# A helical minibinder against a DUF3224 protein

Let's begin with a phenylalanine. It sits on a β-strand of our target, a DUF3224 domain-containing protein from Micromonosporaceae, in a site that also includes several methionines and an acidic loop. Facing it is an 85-residue minibinder.

Here is the target: MTERATGTFTTAFEPLTSDDETIGRMRVRKTISGDLTGSGVAEMMSVGTAVEGSAGYVAIDRITGTLGGRQGSFVLQHFGLMARGQGTLTVSVVPDSGTGELTGLTGFFDIVNENGVHTYTFDYELS

And here is the starting binder: SVEEVEREAVDLSREYGGPSSGRPIARARRLAEALRKLPNPEPYVELFRELLDMVRESDASNEEKFKLLASVIEFLSYKVYNFYR

This is the structural model for those sequences.
């Protein structure tokens, strides 16, 4: 049965070093509210190109908290591409990353960021 | 302001990068140009200032600070496209 969680989160950023100066690294800490309540810590890698507005990023994001009354943790993987200012982003649960009451969690995370306000929709299933 | 964060990024690039500072300076100036075109740059300006302050105040070596600065400029350069959510 597919369920939907909605809410908001805030972010804090910490730059990280990389041996390849063309690769950006950032740690992102999230405080998450709503149907999913808890915290997240992500590490991000990114690269820009010689073409303005063309870039890529990946991230691994570990979430700990309560989802629809179920407590546990899980991992999200971000895969983002931007082509000359037009971007796509997929954020999905890493298979079998759920722990505790979230064991067997699958799903996709959708994020809208308007003026620094992060709103999410998480469509998920438990098996 | 955009002018303040641009100036700080340029100054830090020179301090940490020395003879290698040309590329991050060029990138910082291009970022500032992009910020000036936005209808509401203030959230990005504040984030840029915050991250520049973190780099400047860190206990890292100048070589490490130069790498951190590169990550900050890179991040902001695409944050303005709402790429990172």
């Amino acid at each position: 049965m597919t369920e939907r969680a909605t809410g908001t989160f805030t972010t804090a950023f910490e730059p990280l070093t990389s041996d390849d100066e063309t690769i950006g690294r950032m740690r992102v800490r999230k405080t998450i509210s709503g149907d999913l309540t808890g915290s997240g810590v992500a590490e991000m890698m990114s690269v820009g190109t010689a073409v303005e507005g063309s870039a890529g990023y990946v991230a691994i994001d570990r979430i700990t908290g309560t989802l629809g009354g179920r407590q546990g943790s899980f991992v999200l993987q971000h895969f983002g591409l931007m082509a000359r200012g037009q971007g796509t982003l997929t954020v999905s649960v890493v298979p079998d990353s759920g722990t505790g009451e979230l064991t067997g969690l699958t799903g996709f995370f959708d994020i809208v960021n308007e003026n620094g306000v992060h709103t999410y929709t998480f469509d998920y299933e438990l098996s | 302001s955009v002018e303040e964060v641009e100036r700080e990024a340029v100054d830090l690039s020179r301090e940490y990068g020395g003879p290698s500072s040309g590329r991050p300076i060029a990138r910082a100036r291009r970022l500032a140009e992009a910020l000036r075109k936005l209808p509401n740059p203030e959230p990005y300006v504040e984030l840029f200032r915050e991250l520049l302050d973190m780099v400047r105040e860190s206990d890292a070596s100048n070589e490490e600070k130069f790498k951190l600065l590169a990550s900050v400029i890179e991040f902001l350069s695409y944050k303005v496209y709402n790429f990172y959510r």

Every structure and binding effect we discuss is a computational prediction, not a laboratory measurement. Each design is built from the current lead and compared with it, beginning with the starting binder.

## Helix 4 across the strands

We start with F75K. The binder's Phe75, in helix 4, rests against the target's Phe13, Met26 and Met44. With lysine there, association is predicted to be strongly disfavored relative to the current lead. No reliable pose emerges, probably because a charged chain cannot replace a ring among these nonpolar side chains.

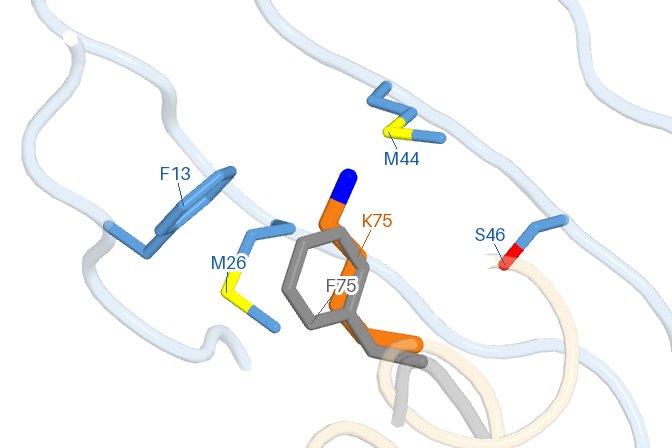
F75K beside the target's Phe13, Met26 and Met44, with the old side chain gray, the new one orange and target residues blue. These views use one predicted model apiece and draw its polar contacts as dashes; a bond that most other predictions lack is treated as absent in the text.

One turn back is S71R. The binder's Ser71 hydrogen-bonds to the target backbone at Leu16 and Arg25. According to the structural model, the change greatly decreases binding. Arginine instead reaches the backbone of the target's Asp20, Glu21 and Ile23, while the binder's Lys67 loses the target's Thr17 and its salt bridge to Asp19. This spot seems to need something small.

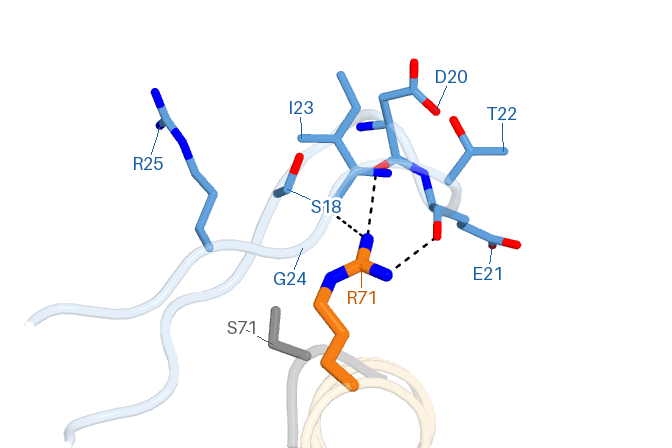
S71R with the target's Asp20, Glu21, Ile23 and Arg25.

Next door is V72Y, where the binder's valine leans on the target's Pro15. The modelled complex is much looser than with the current lead. Tyrosine still meets that proline, but the binder's Leu51 leaves the target's Phe13, and its Lys67 again loses its partners. The bulkier ring may shift the whole helix.

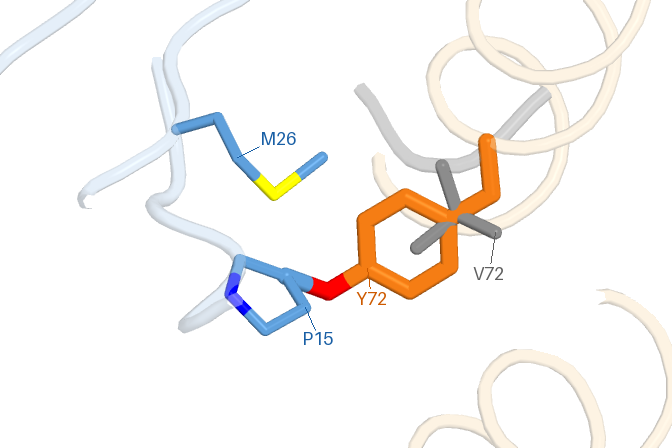
V72Y with the target's Pro15 and Met26.

## The tail and its neighbors

Now we pair R23E with Y84L. The binder's Arg23, in helix 2, grazes the target's Thr22. Its Tyr84, in the C-terminal tail, lies against the target's Met44, Ser46 and Tyr57, hydrogen-bonding to the serine. Together, the changes seem to leave predicted affinity far lower. The glutamate finds no lasting partner, and the leucine loses the serine. A negative charge near the acidic loop could be responsible, as could the missing ring.

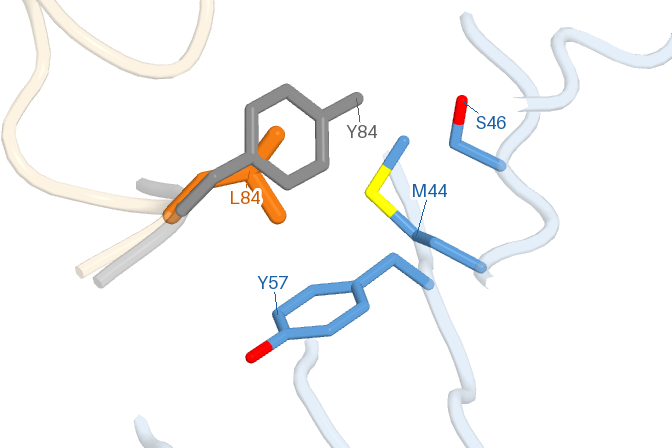
Y84L with the target's Met44, Ser46 and Tyr57.

Another design combines Y78I and F83R. The binder's Tyr78, in helix 4, covers the target's Gly48, Gly53, Ala55 and Met82, and its Phe83 lies over target residues Ala55 to Tyr57 and Gly80 to Met82. For this pair, the model expects binding to fall. Isoleucine settles toward the target's Met44 and Tyr57, while arginine only brushes its Asn113. Flat rings probably suit this glycine-rich surface, though we cannot separate the two effects.

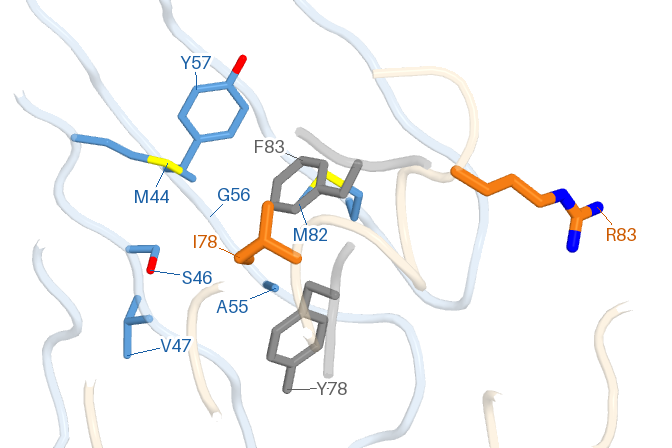
Y78I and F83R with the target's Met44, Ala55, Tyr57 and Met82.

## The edge beside the acidic loop

Consider E74L, in helix 4. The binder's Glu74 touches the target's Val47 and hydrogen-bonds to the backbone of its Gly48. Given leucine, the binder is predicted to bind better, and this becomes the current lead. Leucine only skims the target's Thr22 to Gly24 and Ser46 to Gly48, but the binder's Arg23 gains a salt bridge to the target's Glu21. Removing a negative charge beside an acidic loop may matter more than the lost hydrogen bond.

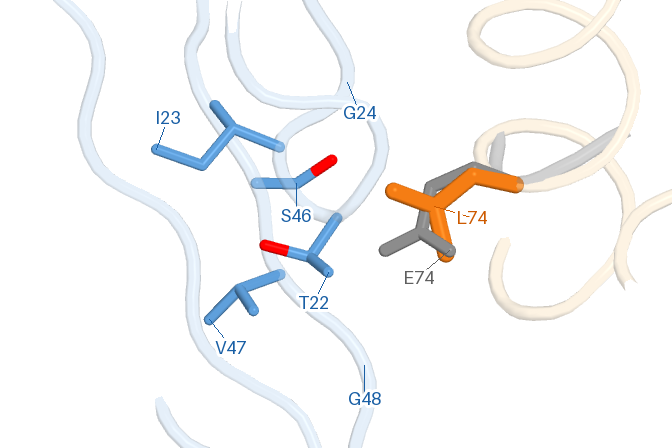
E74L with the target's Thr22 to Gly24 and Ser46 to Gly48.

Then come A70R and L74I together. The binder's Ala70 scarcely reaches the target's Glu21, and its Leu74 makes those light contacts we just saw. The predicted association is favored over the current lead, so both changes are carried forward. Arginine lies against the target's Glu21 and hydrogen-bonds to its Ser18 backbone, while isoleucine nestles against its Thr22, Ile23 and Gly24. Charge complementarity and closer packing could each contribute.

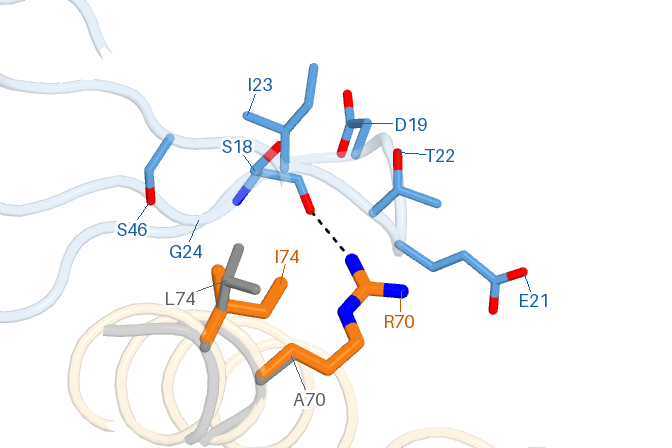
A70R and L74I with the target's Ser18 and Glu21 to Gly24.

## The central patch and its rim

F75N takes us back to the binder's ring among the target's Phe13, Met26 and Met44. The structural model has binding decreasing sharply. Asparagine hydrogen-bonds to the target's Ser46 and Gly24 backbone and still touches its Met26, but loses the phenylalanine and the other methionine. New hydrogen bonds apparently cannot pay for that nonpolar packing.

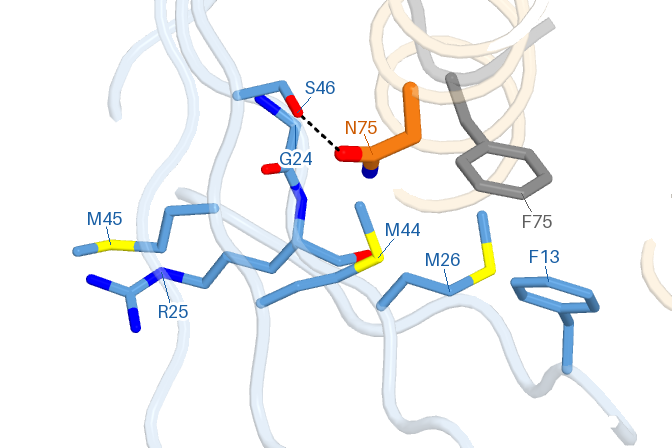
F75N with the target's Phe13, Gly24, Met26, Met44 and Ser46.

Y84F removes the hydroxyl from the binder's tyrosine beside the target's Met44, Ser46 and Tyr57. The predicted complex is about as tight as with the current lead, which we keep. Phenylalanine preserves the packing without the hydrogen bond to the serine, so that bond looks dispensable.

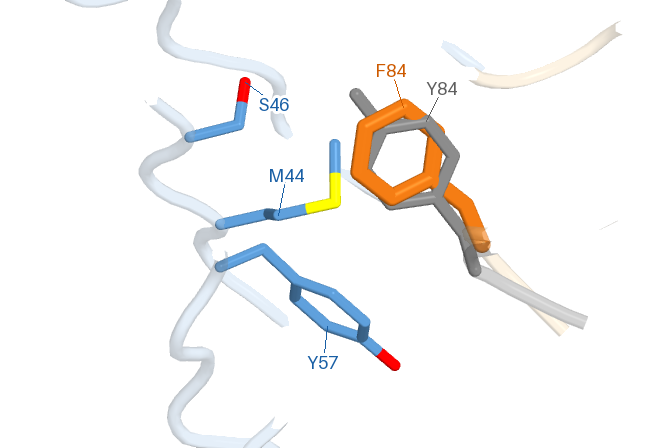
Y84F with the target's Met44, Ser46 and Tyr57.

With R23Q, we alter the binder arginine that now forms a salt bridge with the target's Glu21. This appears to leave predicted affinity much lower, and the binder has no dependable pose. Glutamine is polar but neutral, which suggests the positive charge matters here.

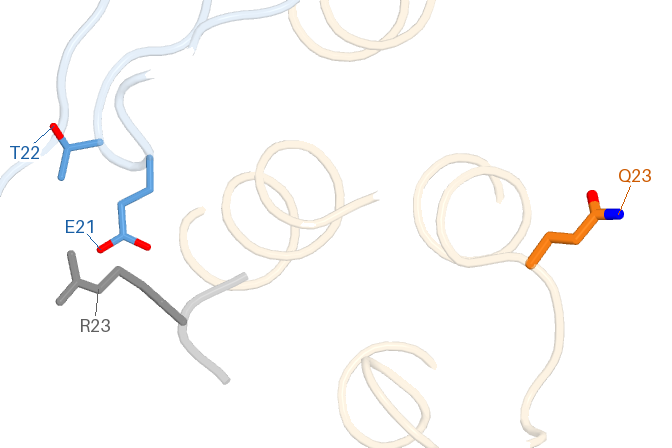
R23Q, laid onto the earlier design's pose, with the target's Glu21 and Thr22.

Now take L51V with I74L. The binder's Leu51, in helix 3, contacts the target's Phe13 and Met26, and its Ile74 contacts the target's Thr22 to Gly24. The model expects binding to fall steeply. Leucine keeps the isoleucine's partners, whereas valine barely reaches the target's Phe13 and Pro15. The shorter valine is a plausible cause, but the reversal at position 74 may share the blame.

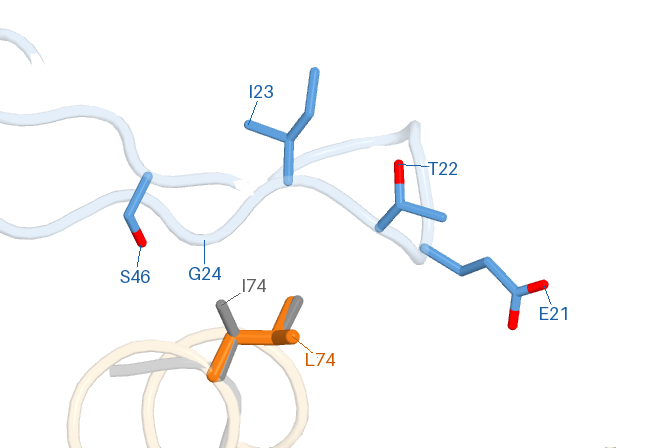
I74L with the target's Thr22, Ile23 and Gly24.

Also in helix 3 is L47Y, where the binder's leucine touches the target's Phe13. With tyrosine, it is expected to bind much as before, and the current lead stays. The ring keeps that contact, and the binder's Lys79 now joins in. There seems to be room here for either side chain.

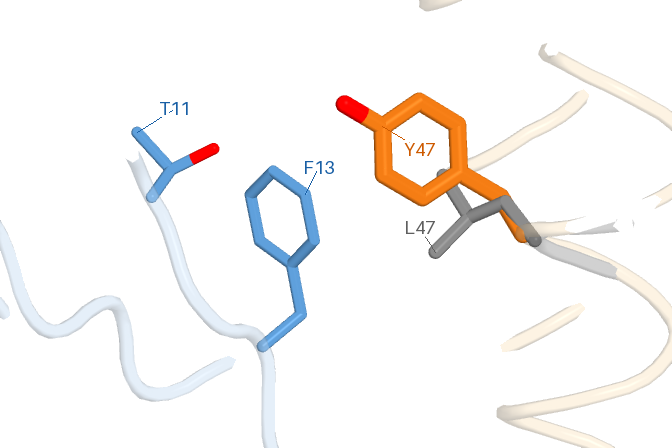
L47Y with the target's Thr11 and Phe13.

K79I changes that lysine in the binder's helix 4, which only brushes the target's Phe13, Asn113 and His118. Association is predicted to be disfavored relative to the current lead. Isoleucine makes no persistent contact, and the binder's Tyr78 and Tyr81 exchange some partners. The lysine's faint contacts do not readily explain the result.

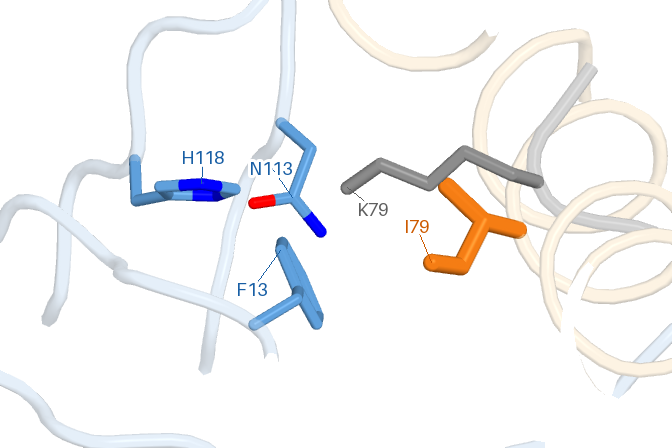
K79I with the target's Phe13, Asn113 and His118.

## The tail and the flanking contacts

Next is N82L. In the binder's tail, Asn82 hydrogen-bonds to both the side chain and the backbone of the target's Asn113. According to the structural model, leucine decreases binding. It merely grazes the target's Met82, and the binder's Tyr78 loses some packing. Leucine is similar in size, so the missing amide is the likely reason.

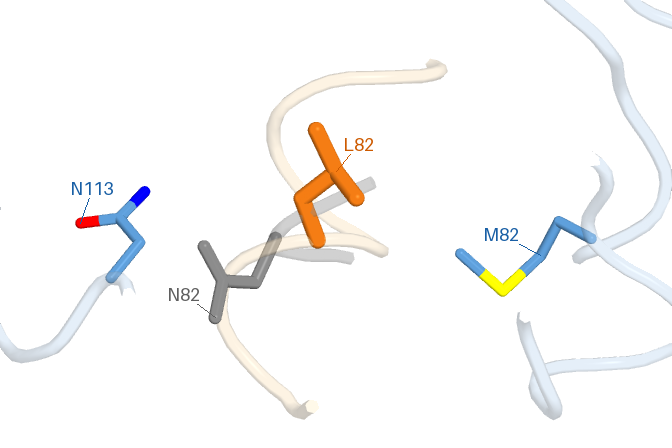
N82L with the target's Met82 and Asn113.

F83N alters only the binder's ring over the target's Ala55 to Tyr57 and Gly80 to Met82. The modelled complex is looser than with the current lead. Asparagine holds no stable contact, and the binder's Asn82 loses its bond to the target's Asn113 backbone. The ring probably anchors the tail for its neighbors.

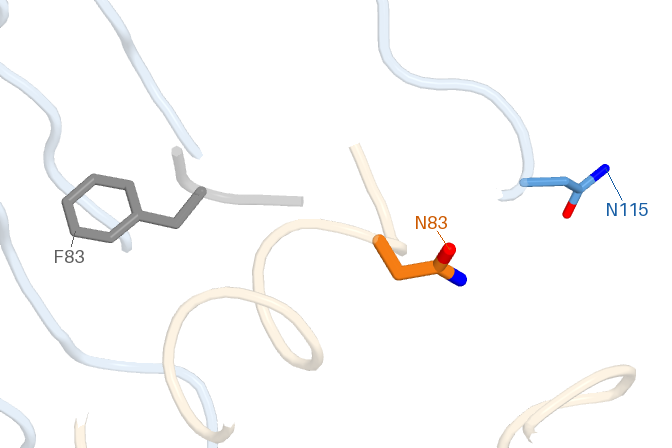
F83N, with the old binder laid onto the new pose, and the target's Asn115.

L51D puts an acid in place of the binder's leucine against the target's Phe13 and Met26. Predicted affinity comes out lower. Aspartate hardly touches the methionine and loses the phenylalanine. As with valine, the side chain appears too short, and here it is charged as well.

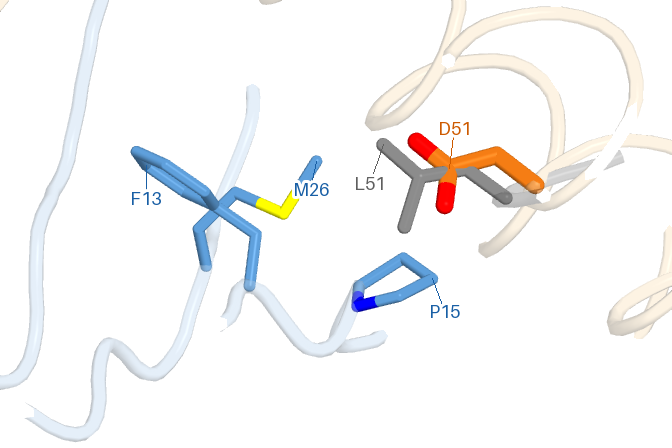
L51D with the target's Phe13, Pro15 and Met26.

N82F replaces the binder's hydrogen-bonding partner for the target's Asn113 with a ring. The model expects binding to fall a long way, and it finds no convincing pose. Phenylalanine cannot make those bonds, and its bulk may add to the cost.

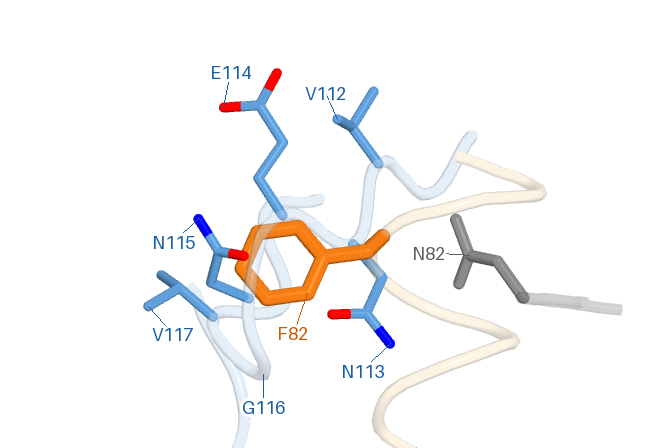
N82F, laid onto the earlier design's pose, with the target's Val112 to Val117.

N82H gives the same binder position, facing the target's Asn113, a polar ring. With histidine, the binder is predicted to bind worse. It only skims the target's Met82 and Leu89, and the hydrogen bonds are gone. Polarity alone seems insufficient without asparagine's geometry.

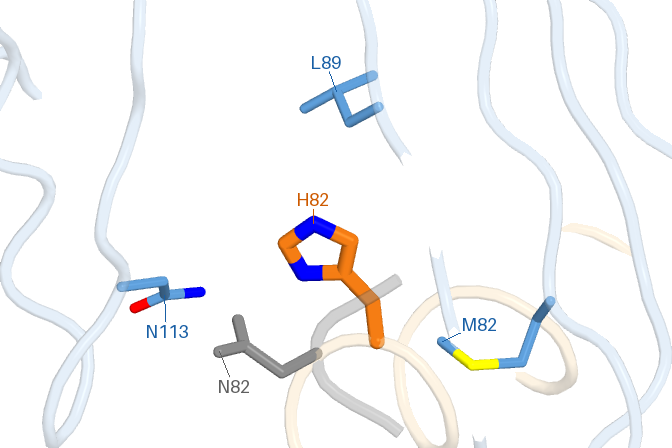
N82H with the target's Met82, Leu89 and Asn113.

Back in helix 4, R70Y changes the binder arginine that touches the target's Glu21 and bonds to its Ser18 backbone. The predicted association is heavily disfavored, with no trustworthy pose. A rigid, neutral ring presumably suits the acidic loop less than a flexible, positive chain.

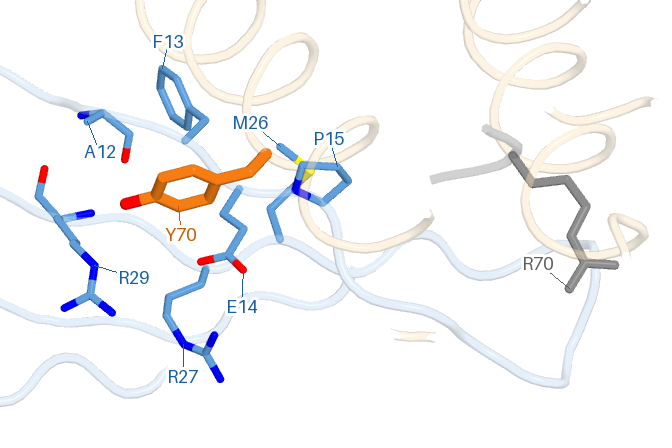
R70Y, laid onto the earlier design's pose, with the target's Ala12 to Pro15, Met26, Arg27 and Arg29.

## What this target wants

The best design overall carries A70R and E74I, the latter reached by way of leucine. It is predicted to bind far better than the starting binder, with a confidently modelled interface.

Here is its sequence: SVEEVEREAVDLSREYGGPSSGRPIARARRLAEALRKLPNPEPYVELFRELLDMVRESDASNEEKFKLLRSVIIFLSYKVYNFYR

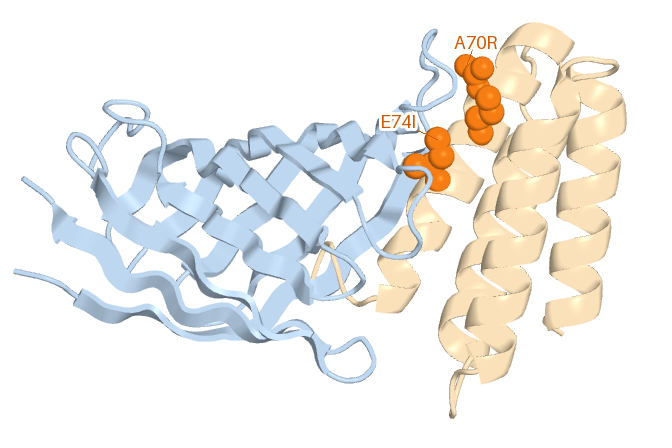
The final complex, with the target pale blue, the binder pale orange and the side chains that differ from the start as orange spheres.

The predictions favor a nonpolar center, with the binder's Phe75 and Leu51 against the target's Phe13 and Met26, and either leucine or tyrosine at binder position 47. Where helix 4 runs close to the target, they favor the compact Ser71 and Val72. Beside the acidic loop, they favor positive charge from the binder's Arg23 and Arg70, with its Lys67 paired to the target's Asp19 and a nonpolar side chain at binder position 74.

Toward the binder's tail, they favor keeping Tyr78 and Lys79, asparagine at 82 to meet the target's Asn113, phenylalanine at 83, and either aromatic ring tried at 84. They argue against polar replacements at binder positions 51, 75 and 83, bulk at 71 and 72, and negative charge facing the acidic loop.